# Reshaping a nanobody interface with an Lrp/AsnC regulator

The starting design was a 118-residue nanobody lying across the N-terminal helix and a nearby loop of its target, an Lrp/AsnC family transcriptional regulator from Halosolutus. All structures and effects on binding here are computed predictions, plausible but not measured.

Target sequence: MGDSDTIDRELLLAVLDESQPATVPDLAASLDAHPMTVERHCERLQRSGEIRQCTGGAYTLSEGVRTDRTAAD

Starting nanobody: QVKLEESGGGLVQAGGSLRLSCAASGRTSSISHMGWFRQTPGKERELVAAILIRTGFTHYADSVKGRFTISRDNAKSTVYLQMNSLKPEDTAVYYCAAKDFDSSVTYWGPGTQVTVSS

Predicted complex (target, then binder):
């Protein structure tokens, strides 16, 4: 049915694409969401390989890693 | 609670345009973002466009960029999807969705059929 995380995921990735590298507080401000909610999304997206954490704790999209790894397998 | 009512679907020739509307009523102040999804038989529902209510930031699926525009009229608690240069592959049921980032609840409209004939 409705996947409550689908629109949240897509919006978070889109905001990150425009503002990366971005920290959890940066994303929370942009998304008008609590940092704890954003952190949970970021942890999930990191585990799935869609984002990665840079030195200093900010996140970026894992564009190259996701494209290469998915195509190779 | 939030209720969503969609309108503007229908049959249109390829290359044509349609404008979908989604009016939100109820506790609309609890909504941080809204969007449009579409689904064709046998395929998974896909996000078409989304908008953040406070900032107006928009996001589009790659397949509709440059052809579709999402917008919001805050005074009317309504979002619109302007669909230009329509293609047969845009044929689908279009659903309005509304959500708060901090909630697990998504509000859905009943859906409106868009059919693009060649």
């Amino acid at each position: 049915m409705g996947d409550s995380d689908t629109i949240d995921r897509e919006l978070l990735l889109a905001v990150l694409d425009e503002s990366q590298p971005a920290t959890v507080p940066d994303l929370a401000a942009s998304l008008d969401a609590h940092p704890m909610t954003v952190e949970r999304h970021c942890e999930r997206l990191q585990r799935s390989g869609e984002i990665r954490q840079c030195t200093g704790g900010a996140y970026t999209l894992s564009e190259g890693v996701r494209t290469d790894r998915t195509a190779a397998d | 609670q939030v209720k969503l009512e969609e309108s503007g679907g229908g049959l249109v020739q390829a290359g044509g345009s349609l404008r979908l509307s989604c009016a939100a009523s109820g506790r609309t102040s609890s909504i941080s973002h809204m969007g449009w999804f579409r689904q064709t038989p046998g395929k998974e529902r896909e996000l078409v466009a989304a908008i953040l209510i406070r900032t107006g930031f928009t996001h589009y699926a790659d397949s509709v960029k440059g052809r579709f525009t999402i917008s919001r009229d805050n005074a009317k608690s309504t979002v619109y999807l302007q669909m230009n240069s329509l293609k047969p592959e845009d044929t689908a049921v279009y659903y309005c969705a509304a959500k708060d980032f901090d909630s697990s609840v998504t509000y859905w409209g009943p859906g409106t059929q868009v059919t693009v004939s060649s």

Numbering runs sequentially along each chain, without an antibody scheme. The nanobody's framework residues Phe37 and Leu47 covered target Ile7, while Ala50, Leu52, Phe57 and His59 of CDR2 followed the helix across target Leu11, Ala14 and Val15. Around this hydrophobic strip, Lys99 and Arg54 formed salt bridges with target Asp8 and Asp32, respectively. Phe101 and Asp102 of CDR3 reached the target loop around Ala33.

## Phe57Ala

Phe57Ala, in CDR2, was predicted to bind far more weakly than the starting design, which remained the reference, the best design so far. The ring had rested on target Ala14, Val15 and Glu18, a surface that a methyl group presumably could not cover. The candidate could not be placed reliably.

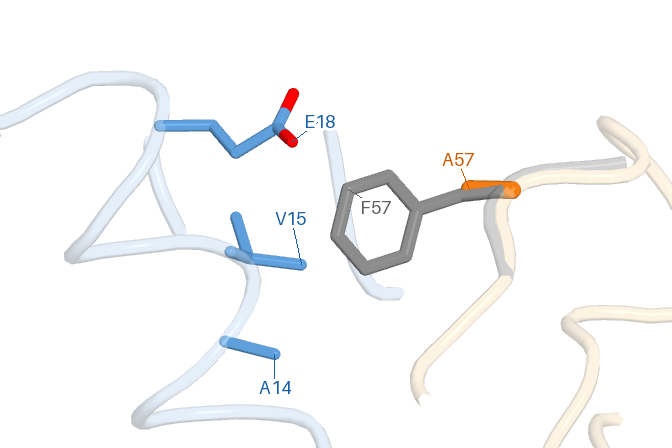
Phe57Ala overlaid on the earlier pose by target Ala14, Val15 and Glu18, with the old side chain gray, the new orange and target residues blue. Throughout, dashed lines are the polar contacts of just the one model drawn; some don't hold up in repeat predictions, and the text doesn't count them.

## Gly35Tyr

Gly35Tyr, in CDR1, scored far below the reference. Glycine had just grazed target Ile7, and with tyrosine no convincing complex emerged. There was probably too little room for a ring.

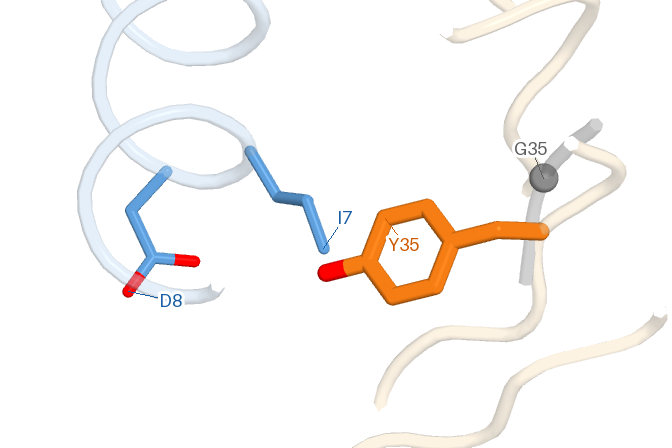
Gly35Tyr beside target Ile7 and Asp8.

## His33Arg and Ser103Gly

Together, His33Arg and Ser103Gly were expected to enhance affinity, and both entered the reference. In CDR1, His33 had touched target Ile7 and Leu11 and hydrogen-bonded to Asp8. The longer, charged arginine stayed against target Leu11, formed a salt bridge with Asp8 and reached the backbone of Asp32. Neighbouring binder Ser32 also gained a hydrogen bond to that backbone.

Position 103, in CDR3, made no lasting contact before or after. Arginine suited the acidic surroundings, but the gain could not be assigned to either mutation alone.

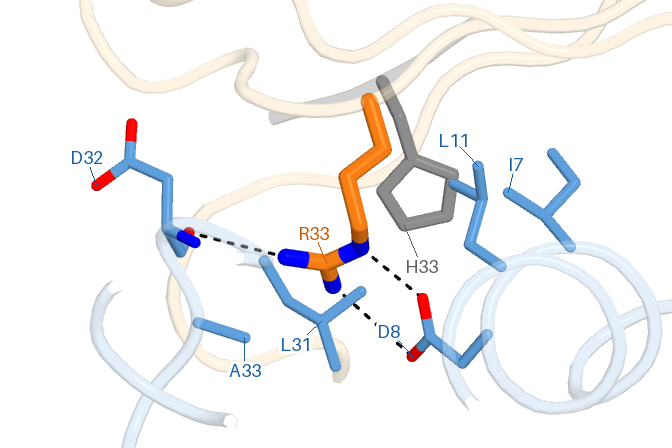
His33Arg among target Ile7, Asp8, Leu11 and Asp32.

## Arg33His and Arg54Gly

The candidate carrying Arg33His and Arg54Gly ranked worse. Histidine returned to its original contacts, giving up the salt bridge to target Asp8, while glycine in CDR2 removed the one to target Asp32. The pose shifted, and binder Ser32 let go of the loop. Lost charge pairing was a likely cause, though each arginine's share was unresolved.

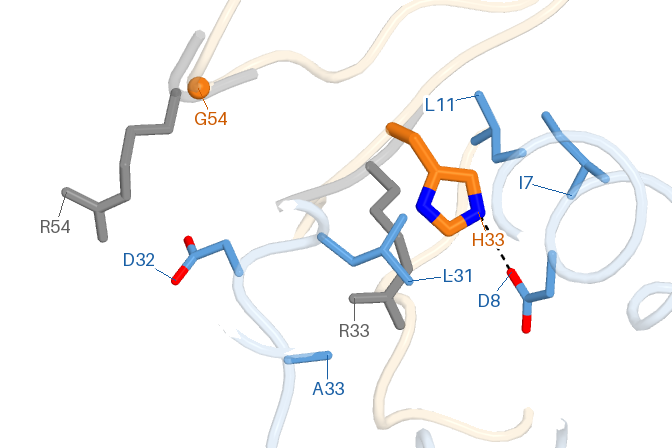
Arg33His and Arg54Gly with target Asp8, Leu11 and Asp32.

## Leu52Asp and Asp102Glu

Combining Leu52Asp with Asp102Glu was expected to reduce affinity sharply. Leu52 had nestled against target Leu11 and Leu31, and the backbone of Asp102 had hydrogen-bonded to target Thr37. The candidate had no dependable pose. Burying a carboxylate between leucines is generally costly, but the glutamate may also have contributed.

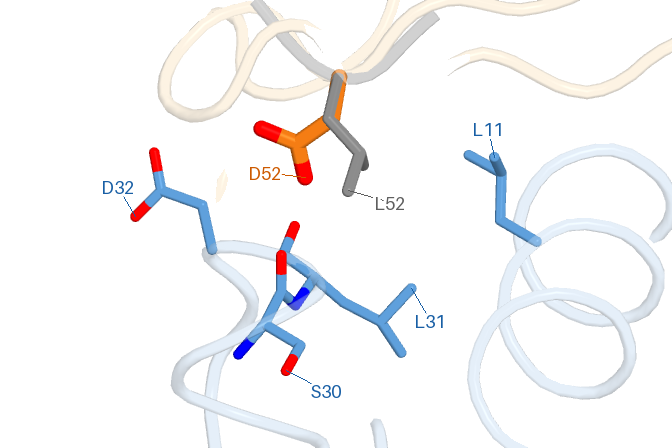
Leu52Asp overlaid on the earlier pose near target Leu11 and Leu31.

## Ser32Thr

Ser32Thr was predicted to bind more tightly and became the new reference. Like serine, this CDR1 threonine lay against target Asp32 and hydrogen-bonded to its backbone, so the contacts did not explain the gain. Its branched side chain may have steadied the local geometry.

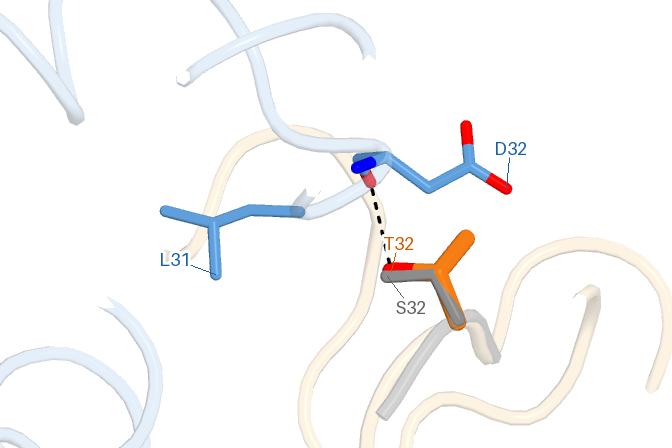
Ser32Thr beside target Leu31 and Asp32.

## Ala97Leu

Ala97Leu, at the base of CDR3, ranked level with the reference and was not kept. Alanine had scarcely reached target Ile7, whereas leucine pressed against it and Ser4, and binder Lys99 gained a salt bridge to target Asp8. The extra contact brought no predicted advantage.

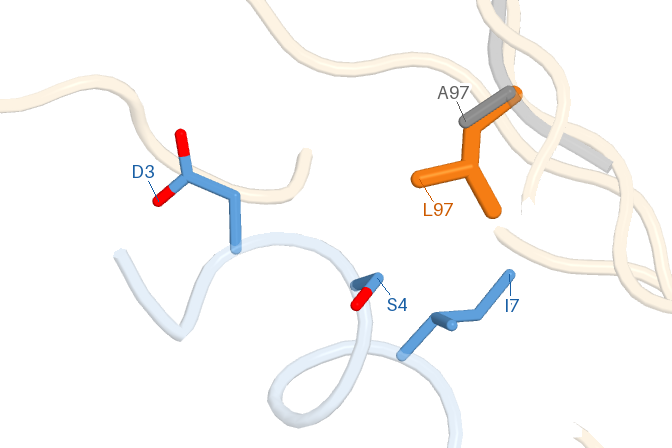
Ala97Leu near target Asp3, Ser4 and Ile7.

## Gly35Val and Phe101Tyr

With Gly35Val and Phe101Tyr, the candidate scored far below the reference. Tyrosine preserved phenylalanine's contacts with target Asp32, Ala33 and His34, while valine leaned directly on target Ile7. New salt bridges appeared elsewhere, but Arg33 lost its hydrogen bond to the target loop and Phe57 left target Leu11. Valine may have wedged the surfaces out of register, although this pair alone could not show that.

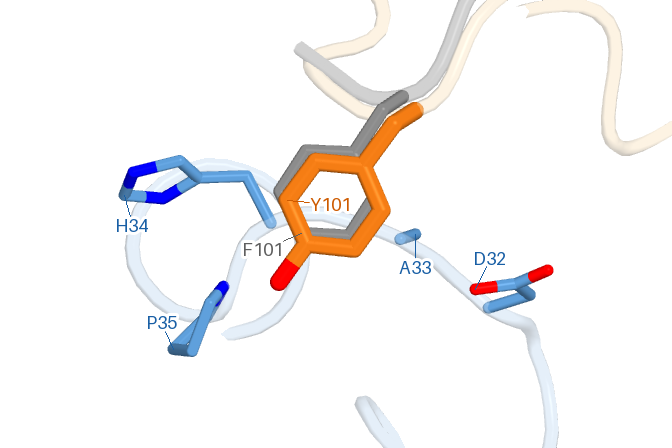
Phe101Tyr against target Asp32, Ala33, His34 and Pro35.

## Ile51Leu

Ile51Leu, in CDR2, was predicted to bind more weakly. Isoleucine had only brushed target Leu11, and leucine made no persistent contact. So small a difference offered no clear explanation.

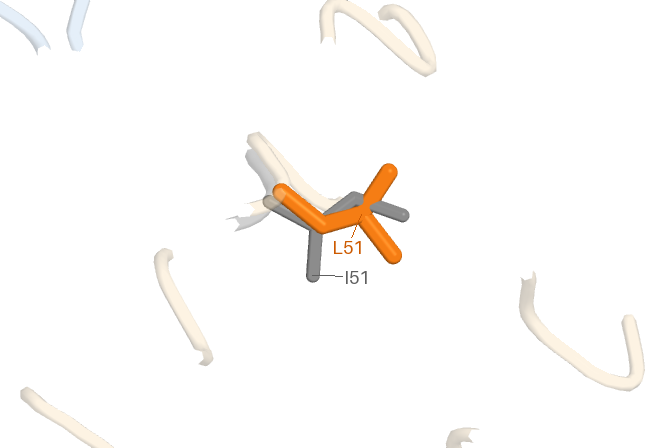
Ile51Leu, with no target residue close enough to draw.

## Phe101Trp

Phe101Trp left predicted affinity essentially unchanged, and phenylalanine stayed. Tryptophan kept the loop contacts, including the main-chain hydrogen bond with target His34, and extended to Pro35. The smaller ring apparently covered enough already.

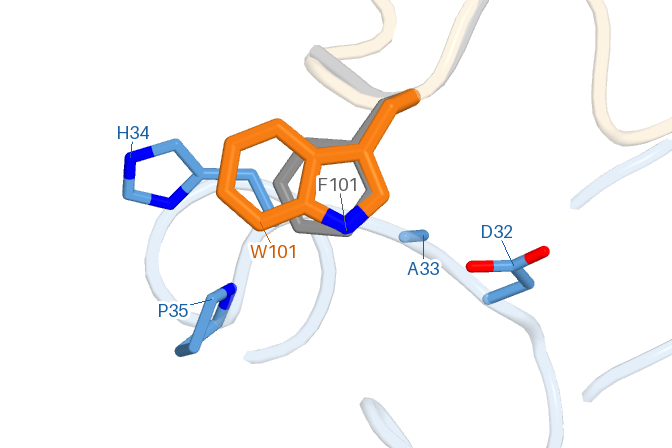
Phe101Trp against target Asp32, Ala33, His34 and Pro35.

## Phe57Arg

Phe57Arg ranked far worse. Phenylalanine had spanned target Leu11, Ala14, Val15 and Glu18, whereas arginine touched Val15 and formed a salt bridge with Glu18. Binder His59 also lost target Ala14. As with alanine here, the likely cost was hydrophobic coverage of the helix, which a new charge pair did not appear to repay.

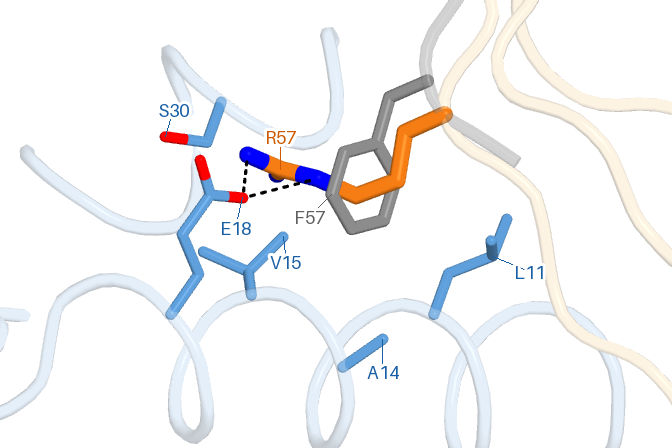
Phe57Arg over target Leu11, Ala14, Val15 and Glu18.

## Leu52Val

Leu52Val scored above the reference and was carried forward. The shorter side chain still met target Leu11 and Leu31. Elsewhere, Leu47 gained contact with target Ile7 and Asp102 with target His34, while Arg33 lay less closely against target Asp8. A compact hydrophobic residue may have let the surfaces settle together better.

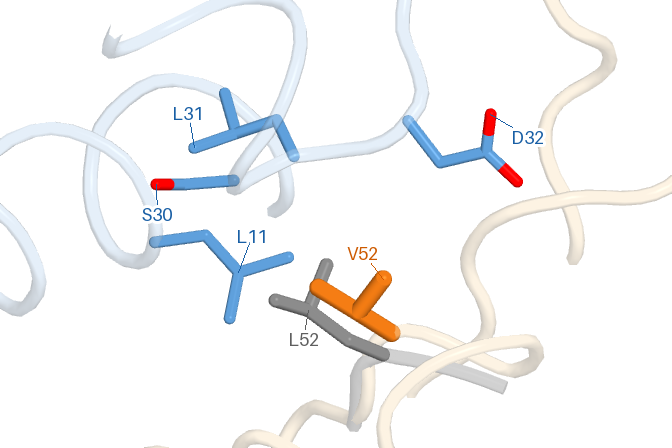
Leu52Val beside target Leu11 and Leu31.

## Thr32Ile and Phe57Tyr

The pairing of Thr32Ile and Phe57Tyr was predicted to bind far more weakly. It removed a hydroxyl beside target Asp32 and added one to the ring covering target Leu11, Ala14 and Val15. Either could have been disruptive, and without a trustworthy pose the new contacts were unknown.

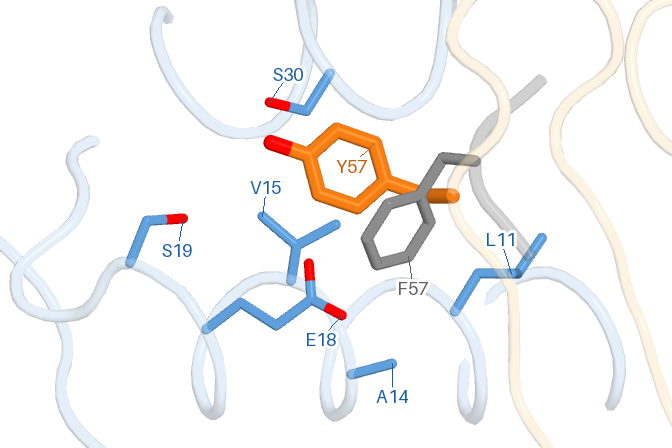
Phe57Tyr near target Leu11, Ala14, Val15 and Glu18.

## Ile51Ala

Ile51Ala scored about the same as the reference and was not adopted. Alanine, like isoleucine, only skimmed target Leu11. Since bulk seemed dispensable here, leucine's earlier penalty perhaps reflected how its shape fitted within the nanobody.

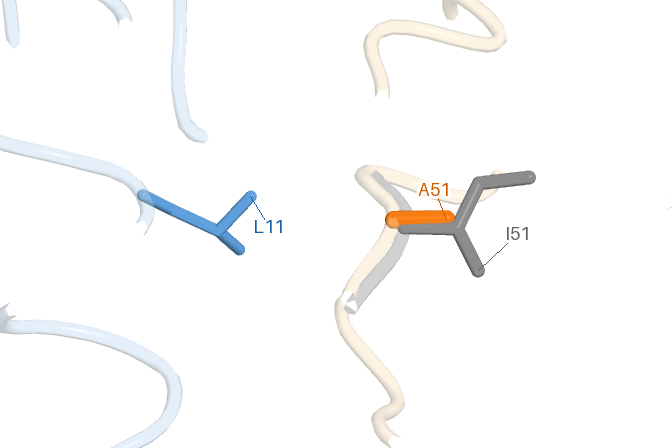
Ile51Ala near target Leu11.

## Thr55Gly

Thr55Gly, in CDR2, was expected to leave affinity much as it was, so the reference stood. Glycine gave up only a glancing contact with target Ser30, which suggested a peripheral position.

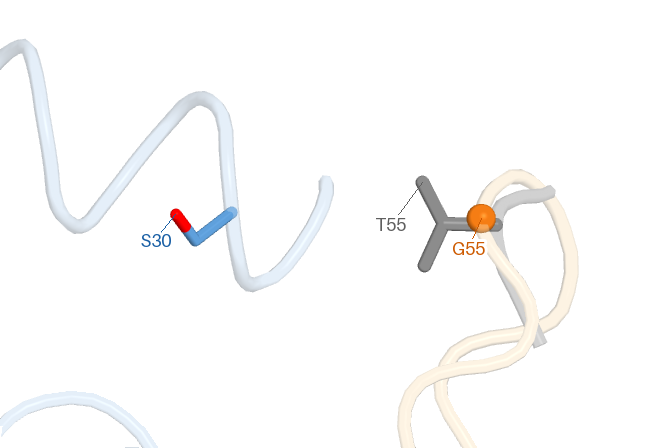
Thr55Gly near target Ser30.

## Thr32Asn

Thr32Asn ranked alongside the reference without replacing it. Asparagine retained the hydrogen bond to the backbone of target Asp32 and added one to its side chain. Exposed hydrogen bonds compete with water, which may explain why the addition made little difference.

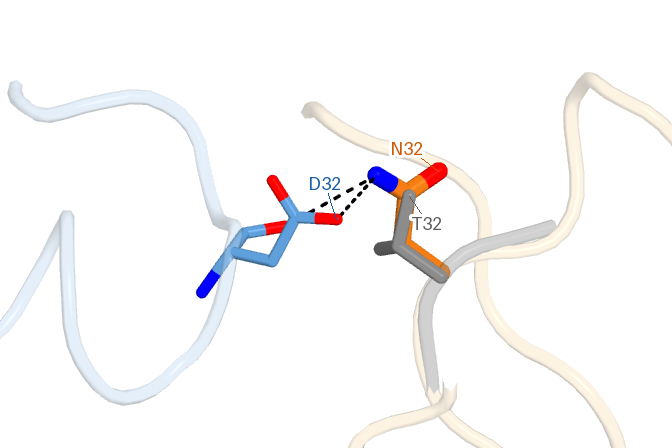
Thr32Asn beside target Asp32.

## Thr32Val and Phe101Gly

Thr32Val with Phe101Gly was expected to reduce affinity. Valine, shaped like threonine but lacking its hydroxyl, still touched target Asp32 without the hydrogen bond. Glycine left only faint contact with target Ala33 and His34, and the main-chain bond to His34 disappeared. Either loss could have loosened the hold on the loop.

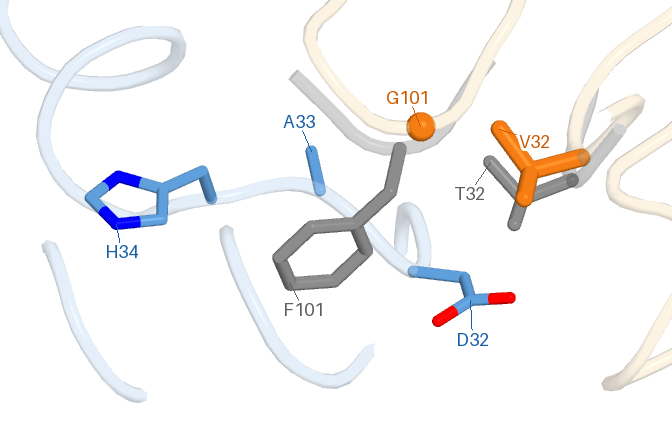
Phe101Gly and Thr32Val with target Asp32, Ala33 and His34.

## Phe101Tyr

On its own, Phe101Tyr scored level with the reference and was not retained. Tyrosine reproduced phenylalanine's contacts with target Asp32, Ala33 and His34. This tolerance pointed to Gly35Val as the likely liability in the earlier pair, although the reference had since acquired Val52.

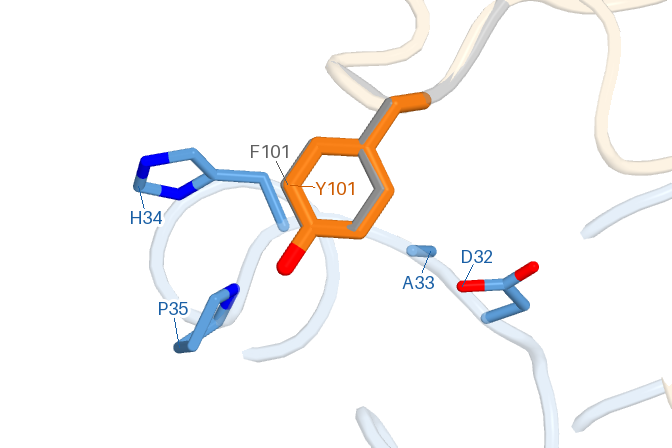
Phe101Tyr alongside target Asp32, Ala33, His34 and Pro35.

## Gly103Thr

Gly103Thr was predicted to bind far more weakly. Glycine had lightly touched target Thr37, and threonine found no stable partner. Over in CDR1, both Thr32 and Arg33 lost their hydrogen bonds to the backbone of target Asp32. The effect therefore looked indirect, with glycine perhaps allowing a CDR3 conformation that kept CDR1 seated.

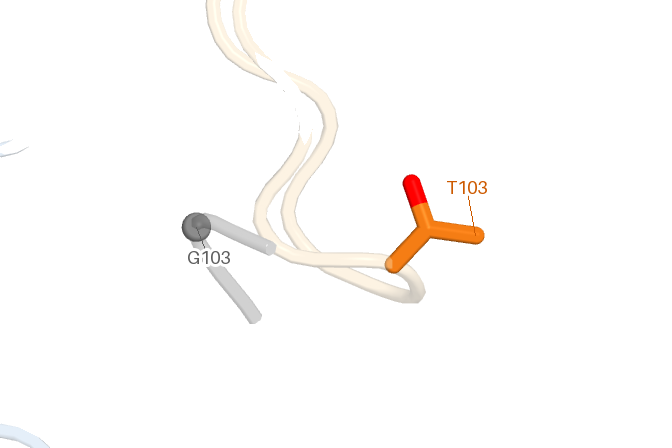
Gly103Thr, with the earlier binder overlaid on the new pose and no target residue near enough to draw.

## The final design

The best design was the Leu52Val candidate, which also carried Ser32Thr, His33Arg and Ser103Gly. It ranked far better than the start, and its interface was predicted with confidence.

Final nanobody: QVKLEESGGGLVQAGGSLRLSCAASGRTSSITRMGWFRQTPGKERELVAAIVIRTGFTHYADSVKGRFTISRDNAKSTVYLQMNSLKPEDTAVYYCAAKDFDGSVTYWGPGTQVTVSS

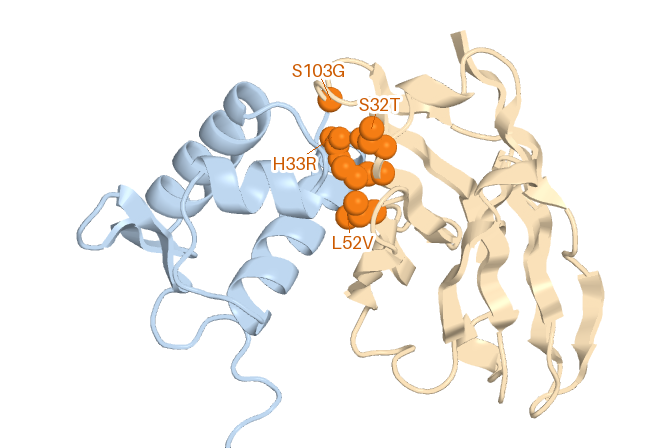
The final complex, with the target pale blue, the binder pale orange and side chains that differ from the start as orange spheres.

## What this target wants from a binder

The predictions favored hydrophobic cover along the target helix: Phe37 and Leu47 over target Ile7, a compact Val52 against target Leu11 and Leu31, and Phe57 across target Leu11, Ala14 and Val15. Around that core, they favored designs with Arg33 and Arg54 facing target Asp8 and Asp32. The target loop was best served by a hydrogen-bonding threonine or asparagine at binder position 32 and an aromatic ring at 101, with glycine at 103 apparently supporting the fit.

They argued against replacing the ring at binder position 57 with a small or charged residue, enlarging Gly35 or Gly103, placing leucine at 51 and, less certainly, putting an acid at 52. Extra contacts from positions 97 and 101 brought no predicted benefit, so the fit of the existing interface seemed to matter more than extending it.